Designing a minibinder against a bacterial 5'(3')-deoxyribonucleotidase

A surface that is oily in one place and polar in the next asks two things of a binder: shelter for its hydrophobic side chains, and partners for the polar groups that give up their water. The site on this bacterial 5'(3')-deoxyribonucleotidase posed both problems, with a helix bearing aromatic, aliphatic and basic residues near loops rich in acids and serines.

Target sequence: MRIVYIDMDDTLCDFKDAFLNAVRMNPAIRYPQSQYRFFANLKPIEGAIETVKDLIDSDEYDPFILSAPSTRNPFSYAEKREWVETYLGYDFCEKLILSPHKGLLRGDFLIDDNSEGKGQDLFRGELIQFGSSAYPDWSAVRTRLGI

Starting binder sequence: GKGLTPEERMALITPLTARAAFLEEGNEKNKEKYREIHKLALEAGEKAKDPKNNGEVEALVKEIRKRLLPLRKIAKKKTRREIEDTLAVIKKLL

Co-folded model of the target and the binder:
């Protein structure tokens, strides 16, 4: 089976919109992602949950979530775990990897909205850059993976 | 924009501040430069609470634009798009 690592923020869930909305509601807030339940309350991106569930059921792919935690918010670790349970189920939580060093992981694919900053540029497999012109949405990612 | 009400001006400064905060958070390289831009946006928001400060607000927004332009030139595609979206908000303010 081919290993697929999947980012959370702005790949599975809508971090940017939540961040921007929090600052709009309170312009003085310095770190909106440090608010209680910020990560637990992130909305899934269209097509994200459906695609991960299809990867879980696939005979071709072994999906893992690979997300960098927000180190300024110790709740981000627990809330990212909660988010995975809420949308993908308890059993899939064992496939959650919290790491700021994505290039240390060996695998075949990395689906991530960033190409660098957390070691994505050192990942030896294929980067599928979510939100790029090549992969603007989950439909384009599904086409690349043949699912 | 000229002719903006105080409410309309604040309605544009709020997203400017949000986008400046997002740029700082997402860009470890040049983080100090993005932090200074975010500080200017916060100052513009505070000054904008009093219409007597409209000239100072305009000067702060122009300074933000001046600092964003060289960062746009060196930014990678994703950050450059974020800077361009921020400049679009500035254009509505000026």
């Amino acid at each position: 089976m081919r290993i697929v690592y999947i980012d959370m923020d702005d790949t599975l869930c809508d971090f940017k919109d939540a961040f921007l909305n929090a600052v709009r509601m309170n312009p003085a807030i310095r770190y909106p992602q440090s608010q209680y339940r910020f990560f637990a309350n992130l909305k899934p991106i269209e097509g994200a949950i459906e695609t991960v569930k299809d990867l879980i059921d696939s005979d071709e792919y072994d999906p893992f979530i690979l997300s960098a935690p927000s180190t300024r918010n110790p709740f981000s670790y627990a809330e990212k775990r909660e988010w995975v349970e809420t949308y993908l189920g308890y059993d899939f939580c064992e496939k959650l990897i919290l790491s700021p060093h994505k290039g240390l992981l060996r695998g075949d694919f990395l689906i991530d909205d960033n190409s660098e900053g957390k070691g994505q540029d050192l990942f030896r497999g294929e980067l599928i850059q979510f939100g790029s012109s090549a992969y603007p949405d989950w439909s384009a990612v599904r086409t690349r993976l043949g699912i | 924009g000229k002719g903006l009400t105080p409410e309309e001006r604040m309605a544009l400064i709020t997203p400017l501040t949000a986008r400046a905060a997002f740029l700082e958070e997402g860009n470890e390289k040049n983080k100090e430069k993005y932090r200074e831009i975010h500080k200017l946006a916060l100052e513009a928001g505070e000054k904008a609470k009093d219409p007597k400060n409209n000239g100072e607000v305009e000067a702060l927004v122009k300074e933000i634009r001046k600092r964003l332009l060289p960062l746009r030139k060196i930014a990678k595609k994703k950050t450059r798009r974020e800077i361009e979206d921020t400049l679009a908000v500035i254009k509505k303010l000026l």

All structures and binding outcomes here were predicted by computer, and none was measured in an experiment.

The 94-residue binder laid its first helix against the target's Phe15 to Arg24 stretch, while its fourth helix and the preceding loop reached the target's Asp113, Asn114 and Glu116. Each variant was made from, and compared with, the best design so far, called the template.

With A21M, the predicted interface was far less stable, and the mutation was dropped. Ala21, in the binder's first helix, had rested against the target's Phe19. The variant could not be placed reliably on the target, so its contacts were unknown, but methionine may have been too long for the space.

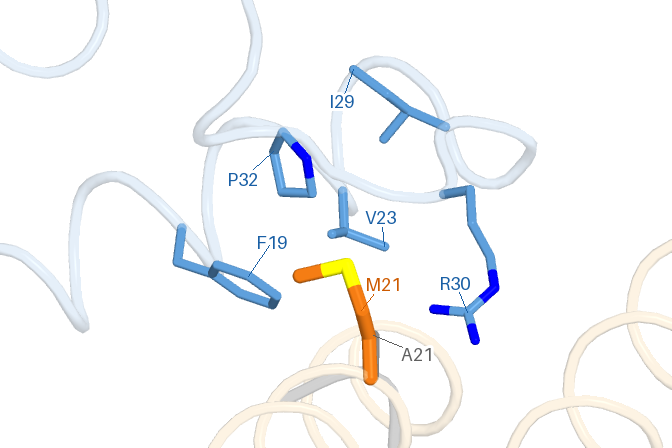
A21M laid onto the template's pose, with the old side chain gray, the new one orange, and target residues including Phe19 and Val23 blue. Dashes in these pictures mark polar contacts in a single prediction; the text follows the consensus of the predictions, so the two can differ.

A18I was predicted to weaken binding greatly and was also discarded. One turn earlier on the same helix, Ala18 had nestled against the target's Leu20 and Val23. No trustworthy arrangement emerged for the variant. Alanine lets helices approach closely, and a branched isoleucine plausibly held them apart.

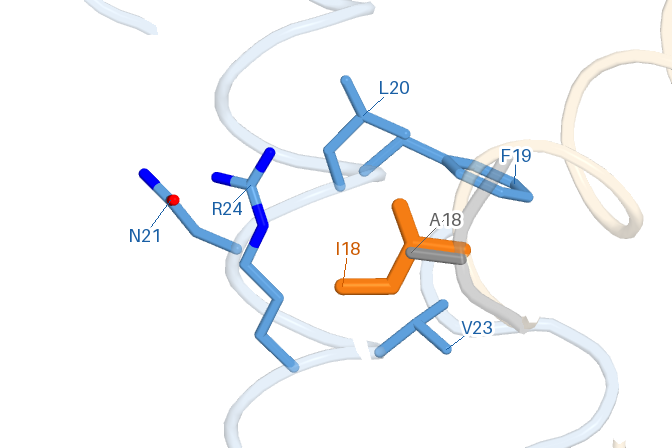
A18I superimposed on the template's pose, near target Leu20, Val23 and Arg24.

Computed scoring placed T14L/E24Y far below the template. In the first helix, Thr14 had touched the target's Arg24, and Glu24 had formed a salt bridge with the target's Arg30. Tyrosine removed that negative charge, but with two mutations and no dependable model of the complex, neither could be singled out.

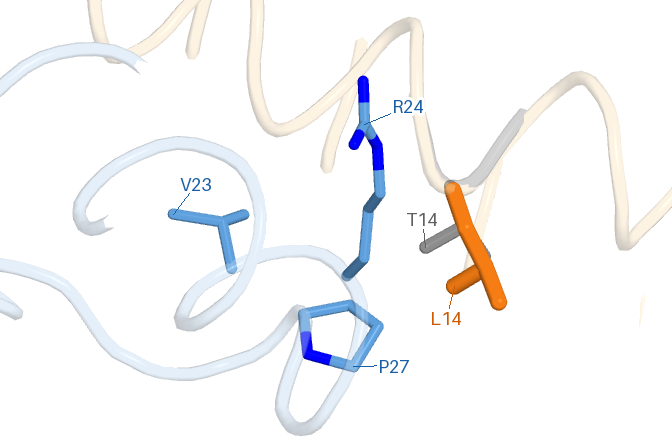
T14L laid onto the template's pose, with target Val23, Arg24 and Pro27.

The modelled interface after K78R was less stable, so lysine stayed. From the fourth helix, Lys78 had made a salt bridge to the target's Asp113 and a hydrogen bond to its Asn114. Arginine merely leaned on Asp113. The charge was unchanged, which suggested that lysine's compact tip suited this loop better than a broad, flat guanidinium group.

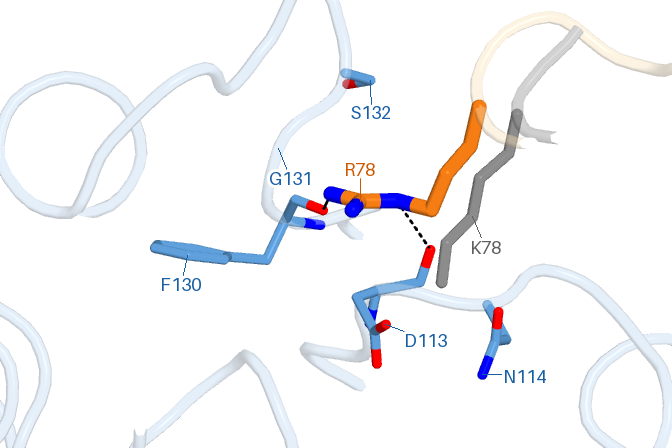
K78R beside target Asp113 and Asn114.

F22I sharply weakened predicted binding and was rejected. Phe22, in the first helix, had lain among the target's Phe15, Lys16, Phe19 and Leu20. The variant's position on the target was uncertain. Isoleucine is also hydrophobic, so the likely loss was the reach and flat face of the ring.

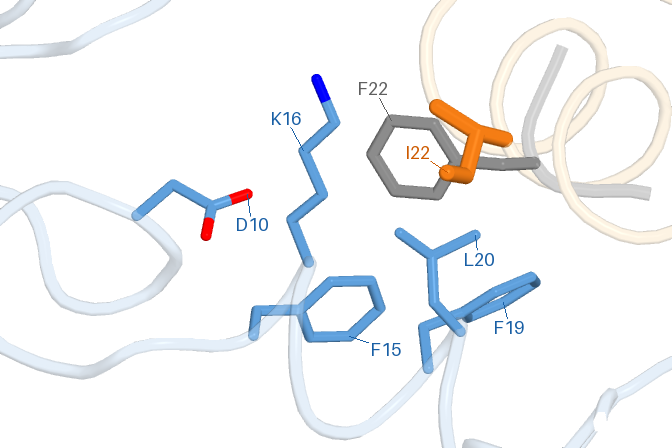
F22I among target Phe15, Lys16, Phe19 and Leu20.

E24K ranked below the template in the predictions. It replaced the binder's acidic partner for target Arg30 with a positive charge. Repulsion was a reasonable explanation, although there was no reliable bound structure to check it against.

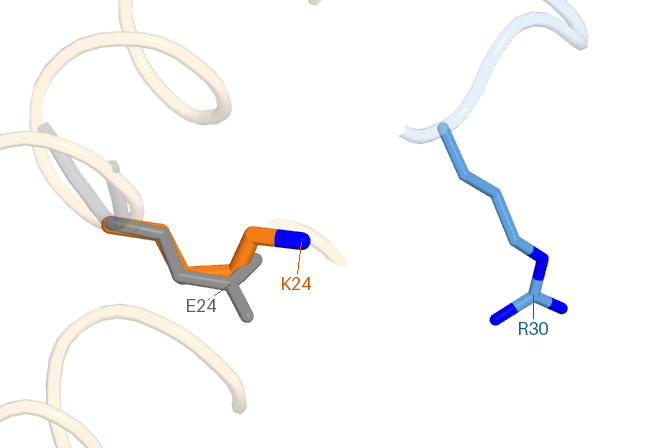
E24K with target Arg30.

After K77E, the predicted interface was far more stable, and this variant became the template. Lys77, in the fourth helix, had only grazed the target's Ser133. Glutamate settled against target Ser132 and formed hydrogen bonds to both the backbone and the side chain of Ser133. A carboxylate can accept bonds from backbone amides and hydroxyls, which lysine's amino group cannot, and this probably anchored the helix to the loop.

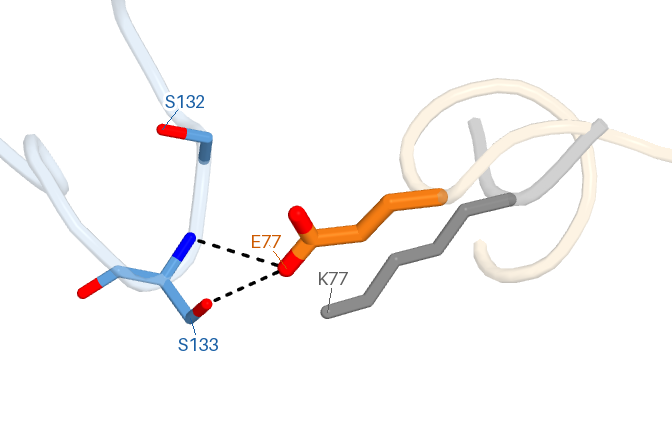
K77E beside target Ser132 and Ser133.

T14K/T17I strengthened predicted binding, and both first-helix mutations were carried forward. Lys14 kept threonine's contact with target Arg24 and also reached Pro27. Ile17 packed against that proline, whereas Thr17 had only brushed it and Val23. The binder's Pro15 and Ala21 also gained contacts with target Arg24 and Val23, respectively. Isoleucine and the hydrocarbon stem of lysine may both have covered more nonpolar surface, but their shares could not be separated.

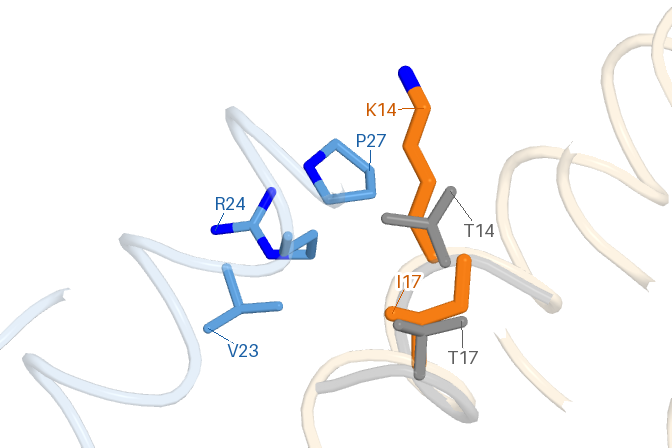
T14K/T17I with target Val23, Arg24 and Pro27.

The calculations put F22H/R81K below this new template. His22 still met the target's Lys16, Phe19 and Leu20 but lost Phe15. In the fourth helix, Arg81 had donated a hydrogen bond to the backbone of target Gly131, while Lys81 scarcely reached Gly131 or Ser133. The smaller, more polar ring, the missing bond, or both could have been responsible.

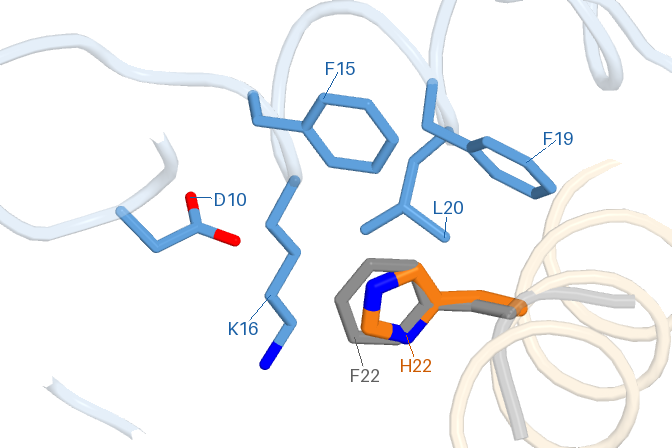
F22H among target Phe15, Lys16, Phe19 and Leu20.

With K76N, the interface was predicted to be about as stable as before, and the template was kept. Lys76, in the binder's loop, had lain against target Glu116 and formed a salt bridge with it. Asparagine offered a hydrogen bond instead, apparently a fair exchange.

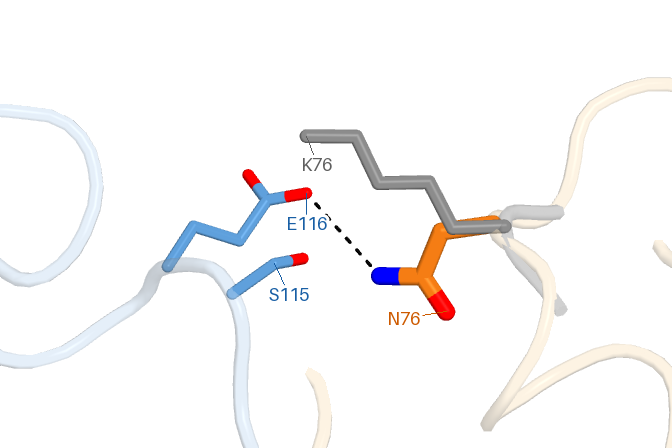
K76N near target Ser115 and Glu116.

F22V was computed to weaken binding severely and was set aside. Valine kept the target's Phe19 and Leu20 but lost Phe15 and Lys16, and the binder's Lys14 and Pro15 both lost their packing against target Arg24. Shrinking this one side chain seemed to disturb the seating of the helix two turns away.

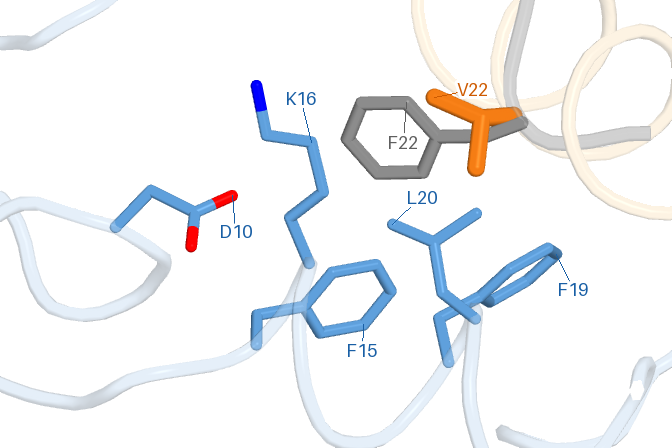
F22V with target Phe15, Lys16, Phe19 and Leu20.

Computed scoring left L42W/E77Y far beneath the template. In the second helix, Leu42 had hardly met target Pro27, whereas tryptophan covered Pro27 and Ala28. Tyr77 retained the contact with target Ser132 and the bond to the Ser133 backbone, but lost the bond to its hydroxyl. Elsewhere, binder Ala18 gained target Arg24, while Lys78 stopped packing against target Asp113 and Arg81 lost its bond to target Gly131. Disruption of the polar contacts may have outweighed the added packing, though neither mutation was tested alone.

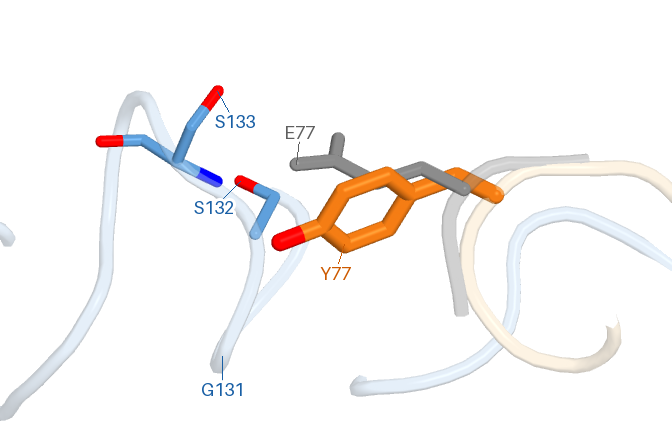
E77Y beside target Gly131, Ser132 and Ser133.

The modelled interface after A18V/F22W was much less stable, and neither mutation was kept. Trp22 touched the same four target residues as phenylalanine, while Val18 kept target Val23 but exchanged Leu20 for Arg24. The binder's Lys14 gained a hydrogen bond to the target's Arg24 backbone, and its Glu25 and Glu28 reached target Phe15 and Gly117, respectively. Meanwhile, binder Pro15 left target Arg24, and binder Arg19 left target Leu20 and the like-charged Lys16. Such widespread changes suggested that the added bulk had shifted the helix into a poorer fit.

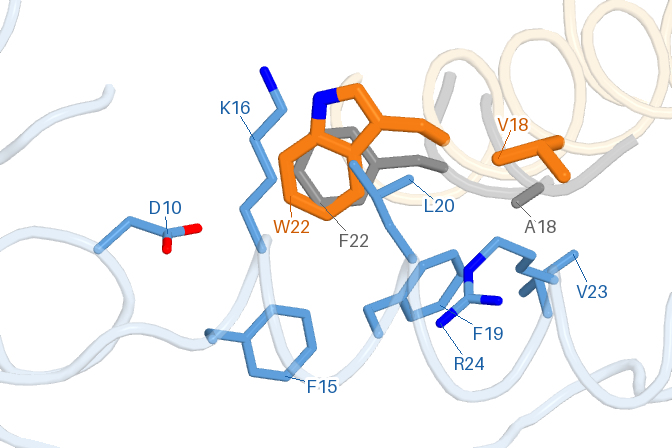
A18V/F22W with target Phe15, Phe19, Leu20, Val23 and Arg24.

E82D left predicted binding essentially unchanged and was not adopted. Glu82, in the fourth helix, had made only glancing contact with target Lys16. Aspartate formed a salt bridge with it, but the binder's Lys78 lost its hydrogen bond to target Asn114, so gain and loss may have cancelled.

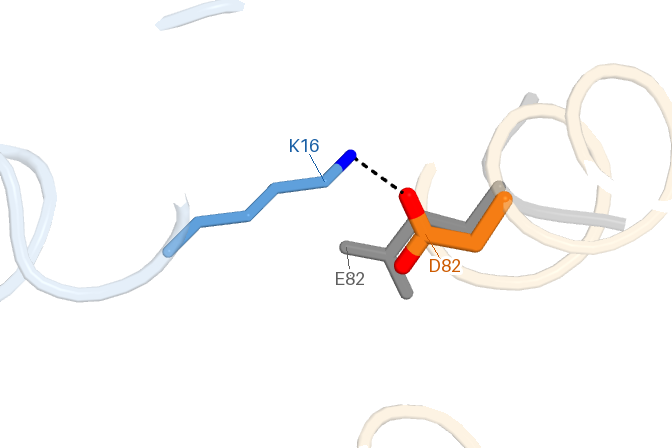
E82D with target Lys16.

K14Y fell below the template in the computed ranking. Like lysine, tyrosine lay against the target's Arg24 and Pro27, and binder Arg81 even gained a hydrogen bond to target Ser133. The contacts did not explain this decline.

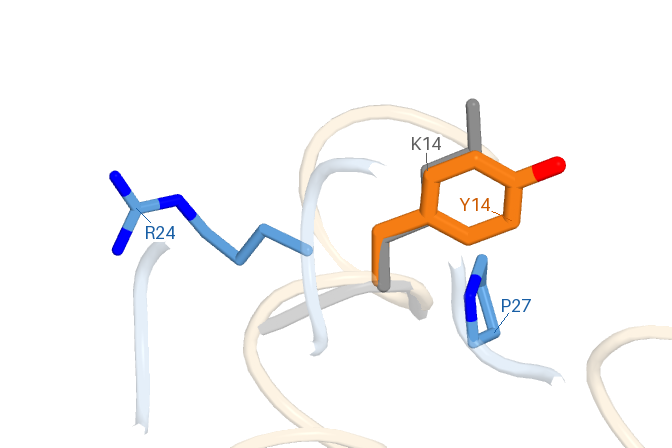
K14Y beside target Arg24 and Pro27.

The best design overall carried T14K/T17I/K77E. It was predicted to bind far better than the starting design, and its interface was modelled with confidence.

Final binder sequence: GKGLTPEERMALIKPLIARAAFLEEGNEKNKEKYREIHKLALEAGEKAKDPKNNGEVEALVKEIRKRLLPLRKIAKEKTRREIEDTLAVIKKLL

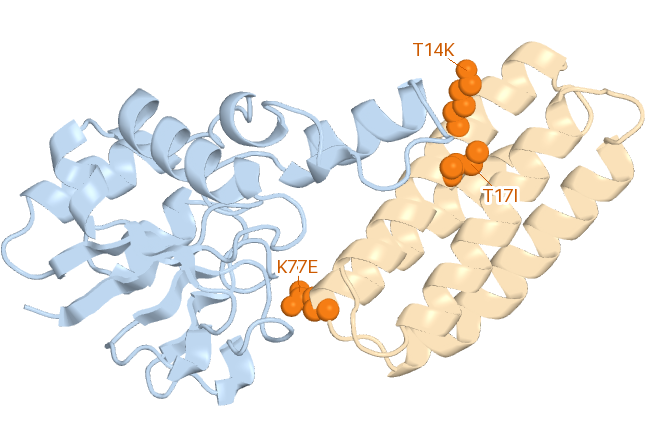
The final complex, with the target pale blue, the binder pale orange, and side chains that differ from the start shown as orange spheres.

Against the target's helix, the predictions favored a close hydrophobic fit: phenylalanine at binder position 22 to span target Phe15, Lys16, Phe19 and Leu20, with small alanines at 18 and 21. Enlarging either alanine or replacing the phenylalanine fared worse in every variant that did so. Binder Lys14 and Ile17 were favored as a pair around target Pro27. Variants without binder Glu24 also fared worse, although its salt bridge was not among the final contacts.

At the target's loops, the predictions favored well-matched polar groups, above all glutamate at binder position 77 for Ser133, along with lysine rather than arginine at 78 for Asp113 and Asn114. Binder Arg81 supplied a bond to the target backbone, while position 76 accepted lysine or asparagine and position 82 either acid. The changes to avoid were those that appeared to crowd the first helix or gave up hydrogen bonds at the loops with no polar contact in return.